Designing a helical minibinder for a DUF192 domain protein

The site on this DUF192 domain-containing protein, from the Terrabacteria group, poses a mixed chemical problem. It consists mostly of loops, where tryptophans, prolines and aliphatic side chains lie among arginines, so a binder has to cover nonpolar surface while accommodating positive charge. Nothing here is measured in a lab: the structures are predicted, and each effect is judged from a model's assessment of the interface.

Target sequence: MHWGVDQDAGREPDRPIAWSPRRPPGPGPVRVINLTRGTVLGDRITVAASWRARARGLLGRPALAPGEGLVLWPCRWVHGLGMAFAIDVVHVDRQGRVVAAYRLDPGRVGPPVWRGQAVLELPAGTIAATGTRTGDRLQWMVSAAGDVTV

Starting binder, 94 residues: MKKKKELIKELKKILRFMKDPIKFIKEGLENGDFSKKELVKEMGEMMFVNYGVFEKYLKKDHPYFKEAKKLYKEYKKLYKEYEKKKKEAKKKKQ

Structure prediction before any mutation:
Amino acid sequence: MHWGVDQDAGREPDRPIAWSPRRPPGPGPVRVINLTRGTVLGDRITVAASWRARARGLLGRPALAPGEGLVLWPCRWVHGLGMAFAIDVVHVDRQGRVVAAYRLDPGRVGPPVWRGQAVLELPAGTIAATGTRTGDRLQWMVSAAGDVTV
Amino acid sequence: MKKKKELIKELKKILRFMKDPIKFIKEGLENGDFSKKELVKEMGEMMFVNYGVFEKYLKKDHPYFKEAKKLYKEYKKLYKEYEKKKKEAKKKKQ
């Protein structure tokens, strides 16, 4: 017996993605939850895992809309040179724990965080609005059923 | 102008941070510790990208460009040695 098209490839909404030290959370988009605070960092976060995607980052974009963001994986160091707008930067380790969180203005260089694994680039103000602090645990969530094609 | 002064100040921060990967890979070589090979590779990617920032914003005769080039070349040399020593250590265990 077959389900119709793509039922076996489908994903349930809000299902957690297994965190892997060697693999990004998937092609995206994903929702990122601050489990410690019970808040949402973003619900349309794209994944940049290729060298070219990580190098480009948010360059060439005029802004991030609410709920948007970028996860760079692997990534331990970011700068705002050439960026048009400020962002919030969150460094996350292999266990999904926040190891640094700060605002990055255009033209500024962030510090390297060698104990990190991935970086979230989020709209400025997101850290404060979600109560996100060093030590908090984050979780990736898979997008809704509309993201079921392969 | 103030934008150029701020850019130079930020580039100086990058030079300071580019020294961390060199220290890290040297310690691995000195101690025979190759357990962090993925980090060493990722540090090399960061060194390349950061060297490229200097190439984008500074002329080749600027002292900071010359220093960034020196740091990047040093890391590349150490990385080749790291890979060689790592391969030799693997053969000894076999």

The binder meets the site with two helices. On the first, E6 and E10 pair with target R108, I14 and F17 lie against target W77 and V109, and D20 and P21 meet target W114. On the second, E42 pairs with target R76, E45 pairs with target R54, and M46 spans target W77 and W114. All substitutions are in the binder. Each variant is made from and compared with the reference, the best design so far, which is initially the starting binder.

The first variant combines E to S at position 6, L to N at 7, E to K at 10 and F to S at 17. Predicted binding is much weaker. The model cannot place the binder reliably. Plausible causes are the loss of both acids facing target R108 and of the ring covering target P111 and P112.

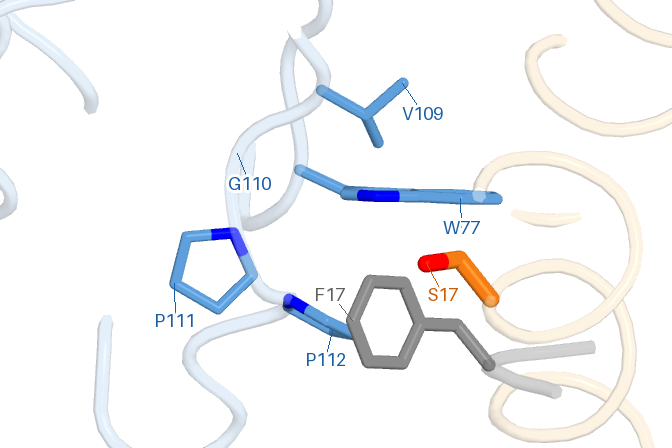
F to S at position 17 near target W77, V109, P111 and P112, with the old side chain gray, the new one orange and target residues blue. Dashes in these pictures mark polar contacts in a single prediction; only those that persist from model to model count as bonds in the text.

Changing L to Q at position 7, E to D at 10, E to Q at 38 and M to F at 46 is computed to be unfavorable. Binder D10 keeps the salt bridge to target R108, and F46 adds target P112. However, binder F17 loses target W77 and V109, and E45 loses target W51, suggesting a disturbed fit.

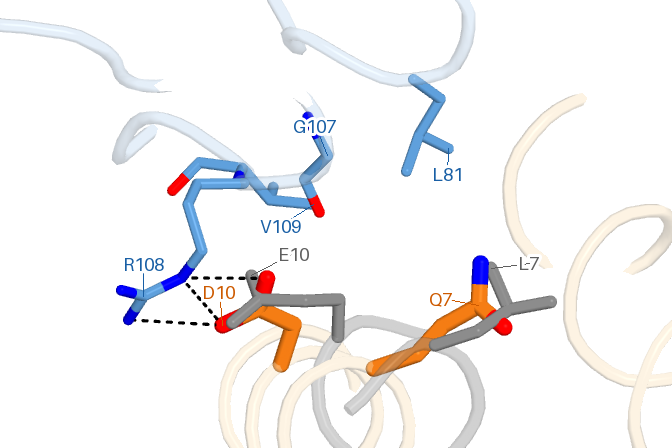
E to D at position 10 and L to Q at 7, with target L81, R108 and V109.

With F to L at position 17, P to V at 21, E to K at 42 and E to Q at 45, predicted affinity is much lower. No dependable complex emerges. The acids that paired with target R76 and R54 are both gone, though altered packing along the first helix could also contribute.

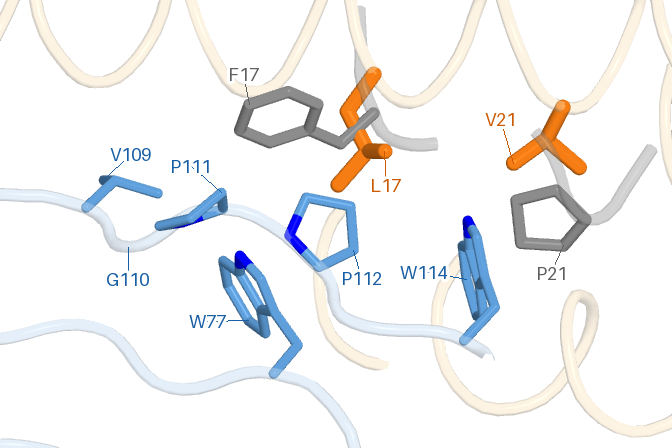
F to L at position 17 and P to V at 21, with target W77, P111, P112 and W114.

Next come E to D at positions 10 and 38, E to K at 45 and F to V at 48, together predicted to be strongly deleterious. The binder's placement is uncertain. Lysine may repel target R54, and valine offers target W51 less surface than phenylalanine does.

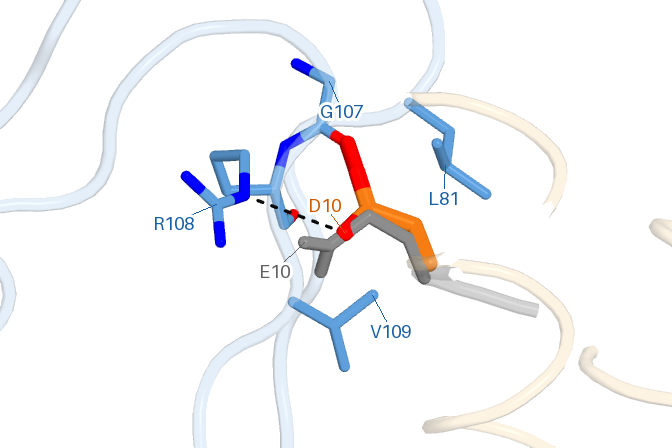
E to D at position 10, beside target R108 and V109.

Pairing F to Y at position 17 with E to T at 42 is predicted to be beneficial, and this variant becomes the reference. Tyrosine keeps the ring's contacts with target W77, V109, P111 and P112. Threonine hydrogen-bonds to target R76, while binder E38 takes over the salt bridge. This shared hold on the arginine may explain the gain, but neither substitution is tested alone.

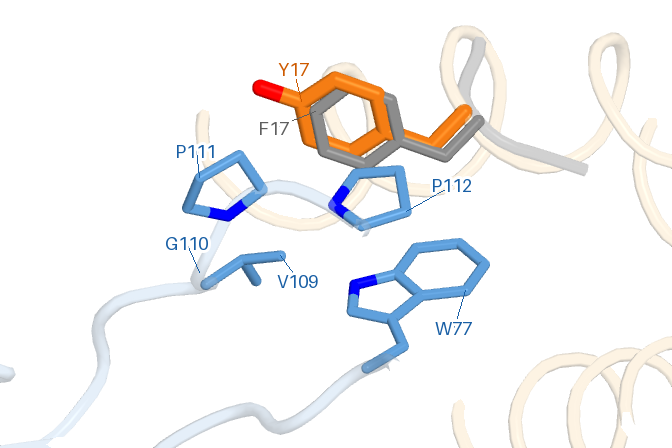
F to Y at position 17, among target W77, V109, P111 and P112.

A variant with E to P at position 6, L to Y at 11, I to A at 14 and N to H at 50 has weaker predicted binding. Position 6 trades its salt bridge to target R108 for contact with target L81, and binder K9 now sits near that arginine's like charge. Alanine no longer reaches target W77. These costs seem to outweigh new contacts from binder H50 to target H79 and binder K13 to target V109.

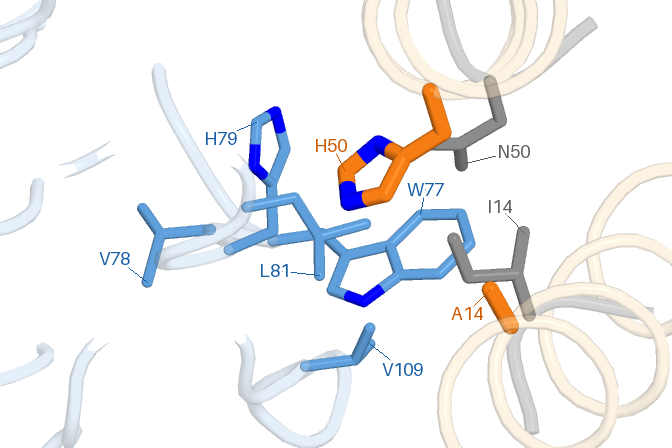
N to H at position 50 and I to A at 14, with target W77, H79 and V109.

Shortening E to D at both positions 38 and 45 is expected to hurt. Binder D38 gives up the salt bridge to target R76, while D45 still pairs with target R54 but leaves target W51. Charge is unchanged, so the cost probably lies in reach: glutamate's extra methylene both extends the acid and supplies nonpolar surface.

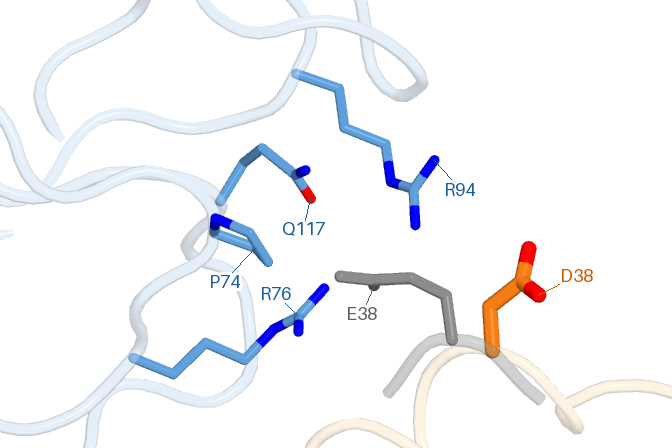
E to D at position 38, with target R76 and R94.

Combining E to L at position 10 with E to D at 45 makes predicted affinity much lower, and the model settles on no reliable arrangement. Leucine's side chain can neither pair with target R108 nor hydrogen-bond to the backbone of target V109, which probably compounds any cost of the shorter acid.

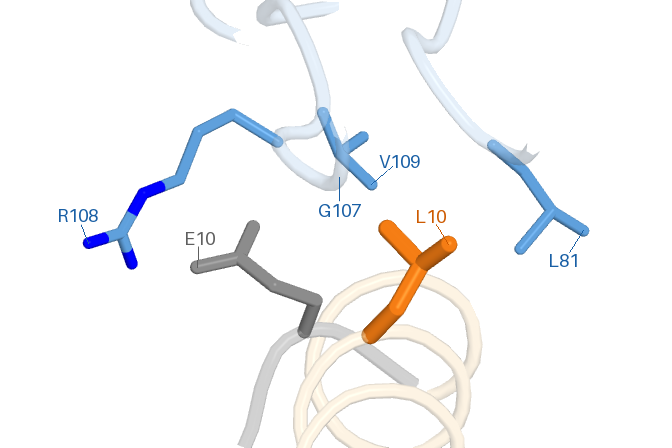
E to L at position 10, near target L81, R108 and V109.

Substituting E to R at position 45 and Y to L at 57 is computed to be highly unfavorable. The salt bridge to target R54 gives way to neighboring positive charges, a likely source of the penalty. Position 57 also loses its light contact with target L81 and G82, and binder E38 separates from target R76.

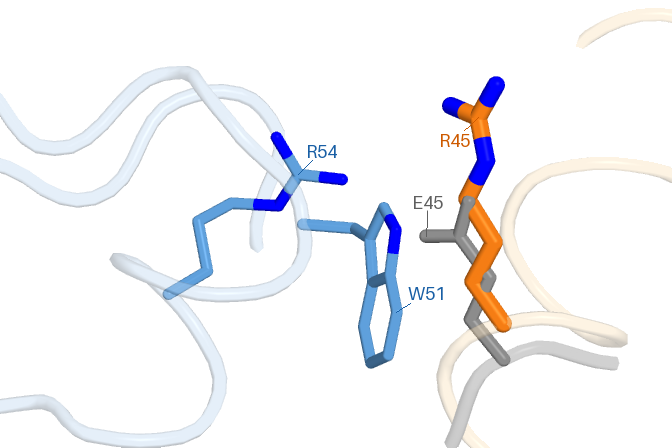
E to R at position 45, with target W51 and R54.

With E to P at position 10 and I to Y at 14, predicted binding is far weaker. There is no trustworthy structure to inspect. Proline removes the acid facing target R108 and may distort the helix, while tyrosine may be too large for the space by target W77 and V109.

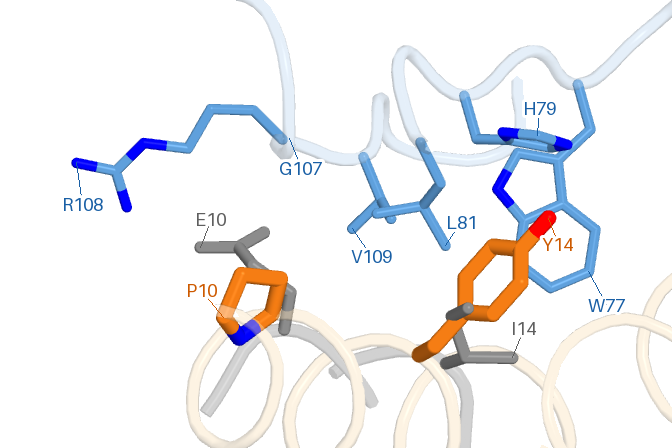
I to Y at position 14 and E to P at 10, with target W77, R108 and V109.

The pair E to I at position 10 and T to Y at 42 is predicted to be strongly deleterious. Isoleucine contacts target L81, G107 and V109. Tyrosine spreads over target P74, C75, R76 and W114 and hydrogen-bonds to the target backbone. Yet target R108 loses its salt bridges from binder positions 6 and 10, and the added packing apparently cannot compensate.

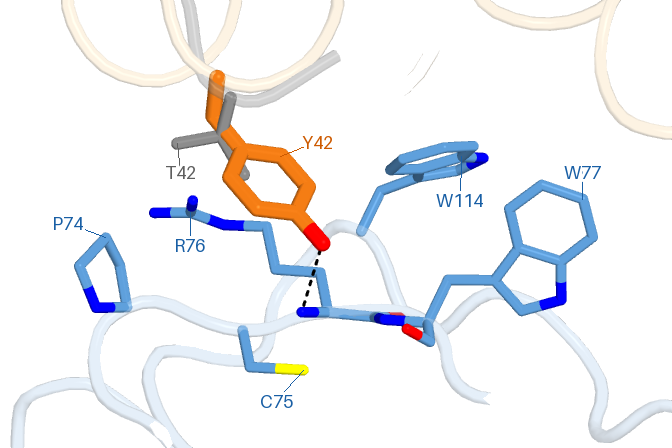
T to Y at position 42, with target P74, C75, R76, W77 and W114.

Taken together, E to D at position 10, Y to F at 17, D to M at 20 and M to W at 46 are expected to hurt greatly. The complex is too uncertain for contacts to explain this. One possibility is that tryptophan overfills the space methionine occupies among target R76, W77 and W114.

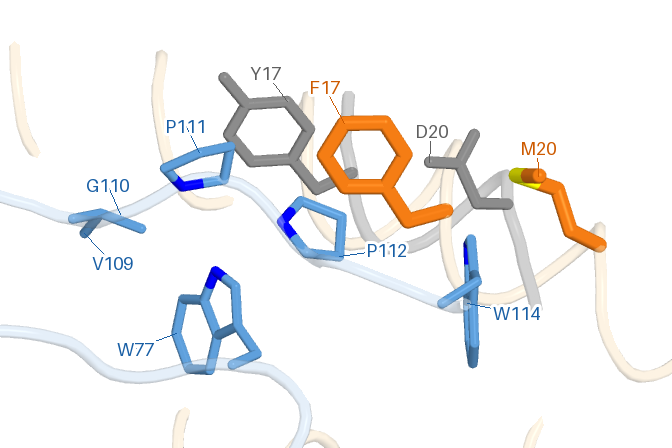
Y to F at position 17 and D to M at 20, with target P111, P112 and W114.

For E to D at position 38, N to Q at 50, V to I at 53 and Y to F at 79, predicted affinity is higher, and all four pass into the reference. Where valine touched only target H79, isoleucine also reaches target W77 and L81, a plausible but unisolated source of the gain. Binder Q50 stays on target W77, and binder F79, on the third helix, has no stable target contact. Binder K13 gains target V109 as Y17 leaves both that residue and target W77. D38 again gives up target R76, so that bridge appears dispensable, pointing to position 45 in the earlier double aspartate variant.

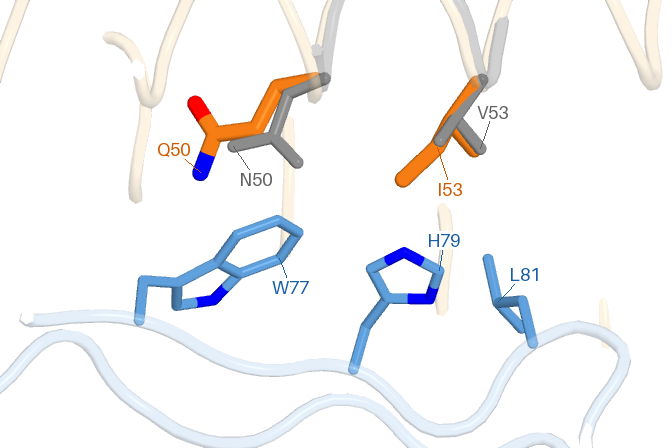
V to I at position 53 and N to Q at 50, with target W77, H79 and L81.

Changing K to N at position 13, Y to K at 17, F to Y at 48 and I to V at 53 is computed to be very unfavorable. No binding mode is well defined. Removing the ring from target P111 and P112 and shrinking the side chain beside target L81 may strip away too much nonpolar contact.

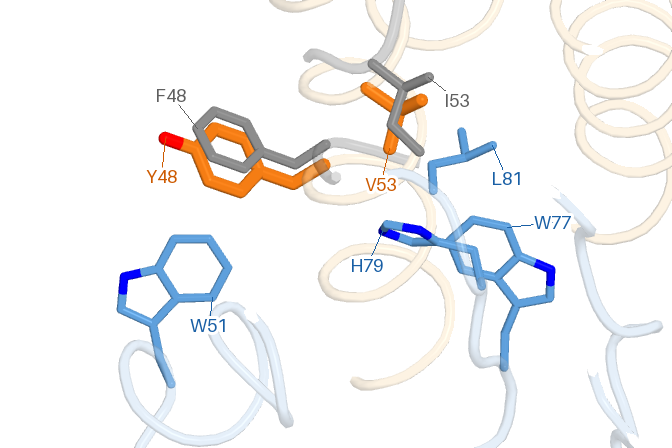
I to V at position 53 and F to Y at 48, with target W51, W77, H79 and L81.

With E to F at position 10 and I to F at 14, predicted affinity is far lower. The model leaves the binder's position unresolved. As before, target R108 loses an acidic partner and a ring replaces the isoleucine by target W77 and V109, and either could be responsible.

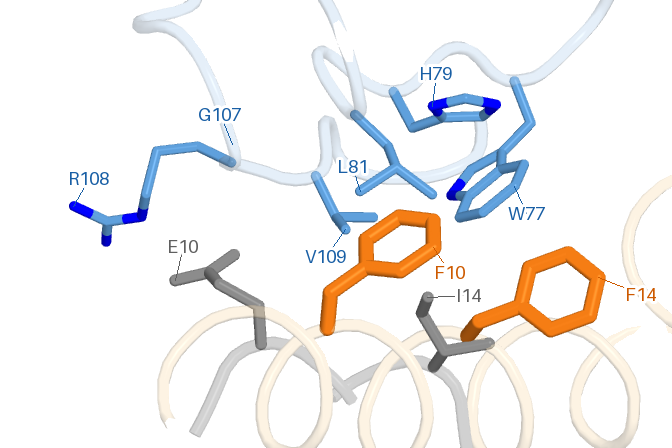
E to F at position 10 and I to F at 14, with target W77, R108 and V109.

The combination of D to E at position 20, F to Y at 48, Q to L at 50 and I to K at 53 gives much weaker predicted binding. Lysine keeps target L81 but loses target W77 and H79, which binder L50 contacts. Binder Y48 stays on target W51, but E20 only grazes target W114 and M46 leaves it. Despite some new contacts elsewhere, less cover on W114 and a charge in a largely nonpolar patch may dominate.

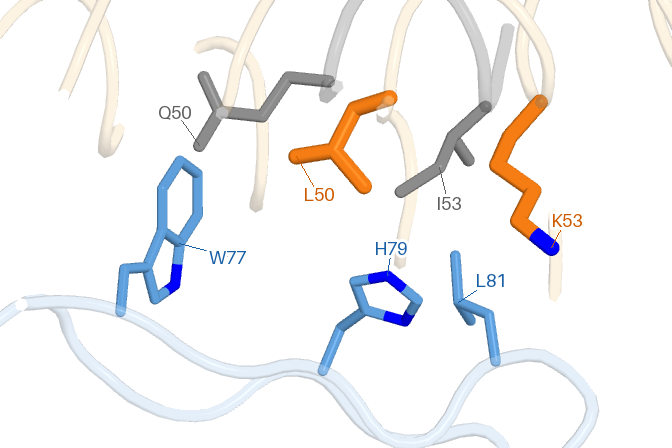
I to K at position 53 and Q to L at 50, with target W77, H79 and L81.

Substituting L to M at position 39 and M to F at 46 is predicted to be deleterious. Position 39 moves from target R76 to W114, and phenylalanine again adds target P112. Meanwhile binder D20 loses target W114, I53 loses target L81, and E45 loses its salt bridge to target R54. Both variants carrying F46 shed contacts elsewhere, suggesting that the rigid ring shifts how the binder sits.

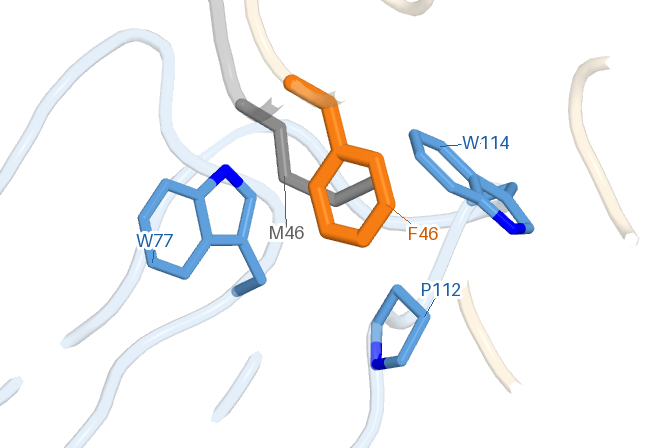
M to F at position 46, with target W77, P112 and W114.

The best design overall carries Y17, D38, T42, Q50, I53 and F79. Its interface is modelled with confidence, and its predicted binding is much stronger than that of the starting binder.

Final sequence: MKKKKELIKELKKILRYMKDPIKFIKEGLENGDFSKKDLVKTMGEMMFVQYGIFEKYLKKDHPYFKEAKKLYKEYKKLFKEYEKKKKEAKKKKQ

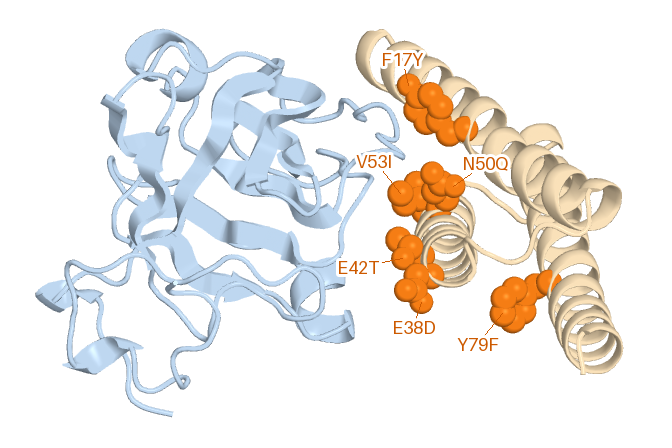
The final complex, with the target pale blue, the binder pale orange and side chains that differ from the start as orange spheres.

The predictions favor two glutamates flanking a closely fitted nonpolar center, although substitutions always come in groups, so each preference is an inference. Binder E10 pairs with target R108 and hydrogen-bonds to the backbone of target V109, while binder E45 pairs with target R54 and rests against target W51. Every variant that alters either, even to aspartate, has lower predicted affinity.

Elsewhere on the binder, the favored side chains are isoleucine at 14 for target W77 and V109, an aromatic ring at 17 for target P111 and P112, flexible methionine at 46 for target W77 and W114, phenylalanine at 48 for target W51, and isoleucine at 53 for target W77, H79 and L81. A small hydrogen-bonding residue at 42 suits target R76, an amide at 50 suits target W77, and binder D20, P21 and M43 cover target W114. The predictions argue against positive charge facing the arginines or at 53, rings at 14 or 46, a nonaromatic residue at 17, and extra packing gained at the expense of either glutamate.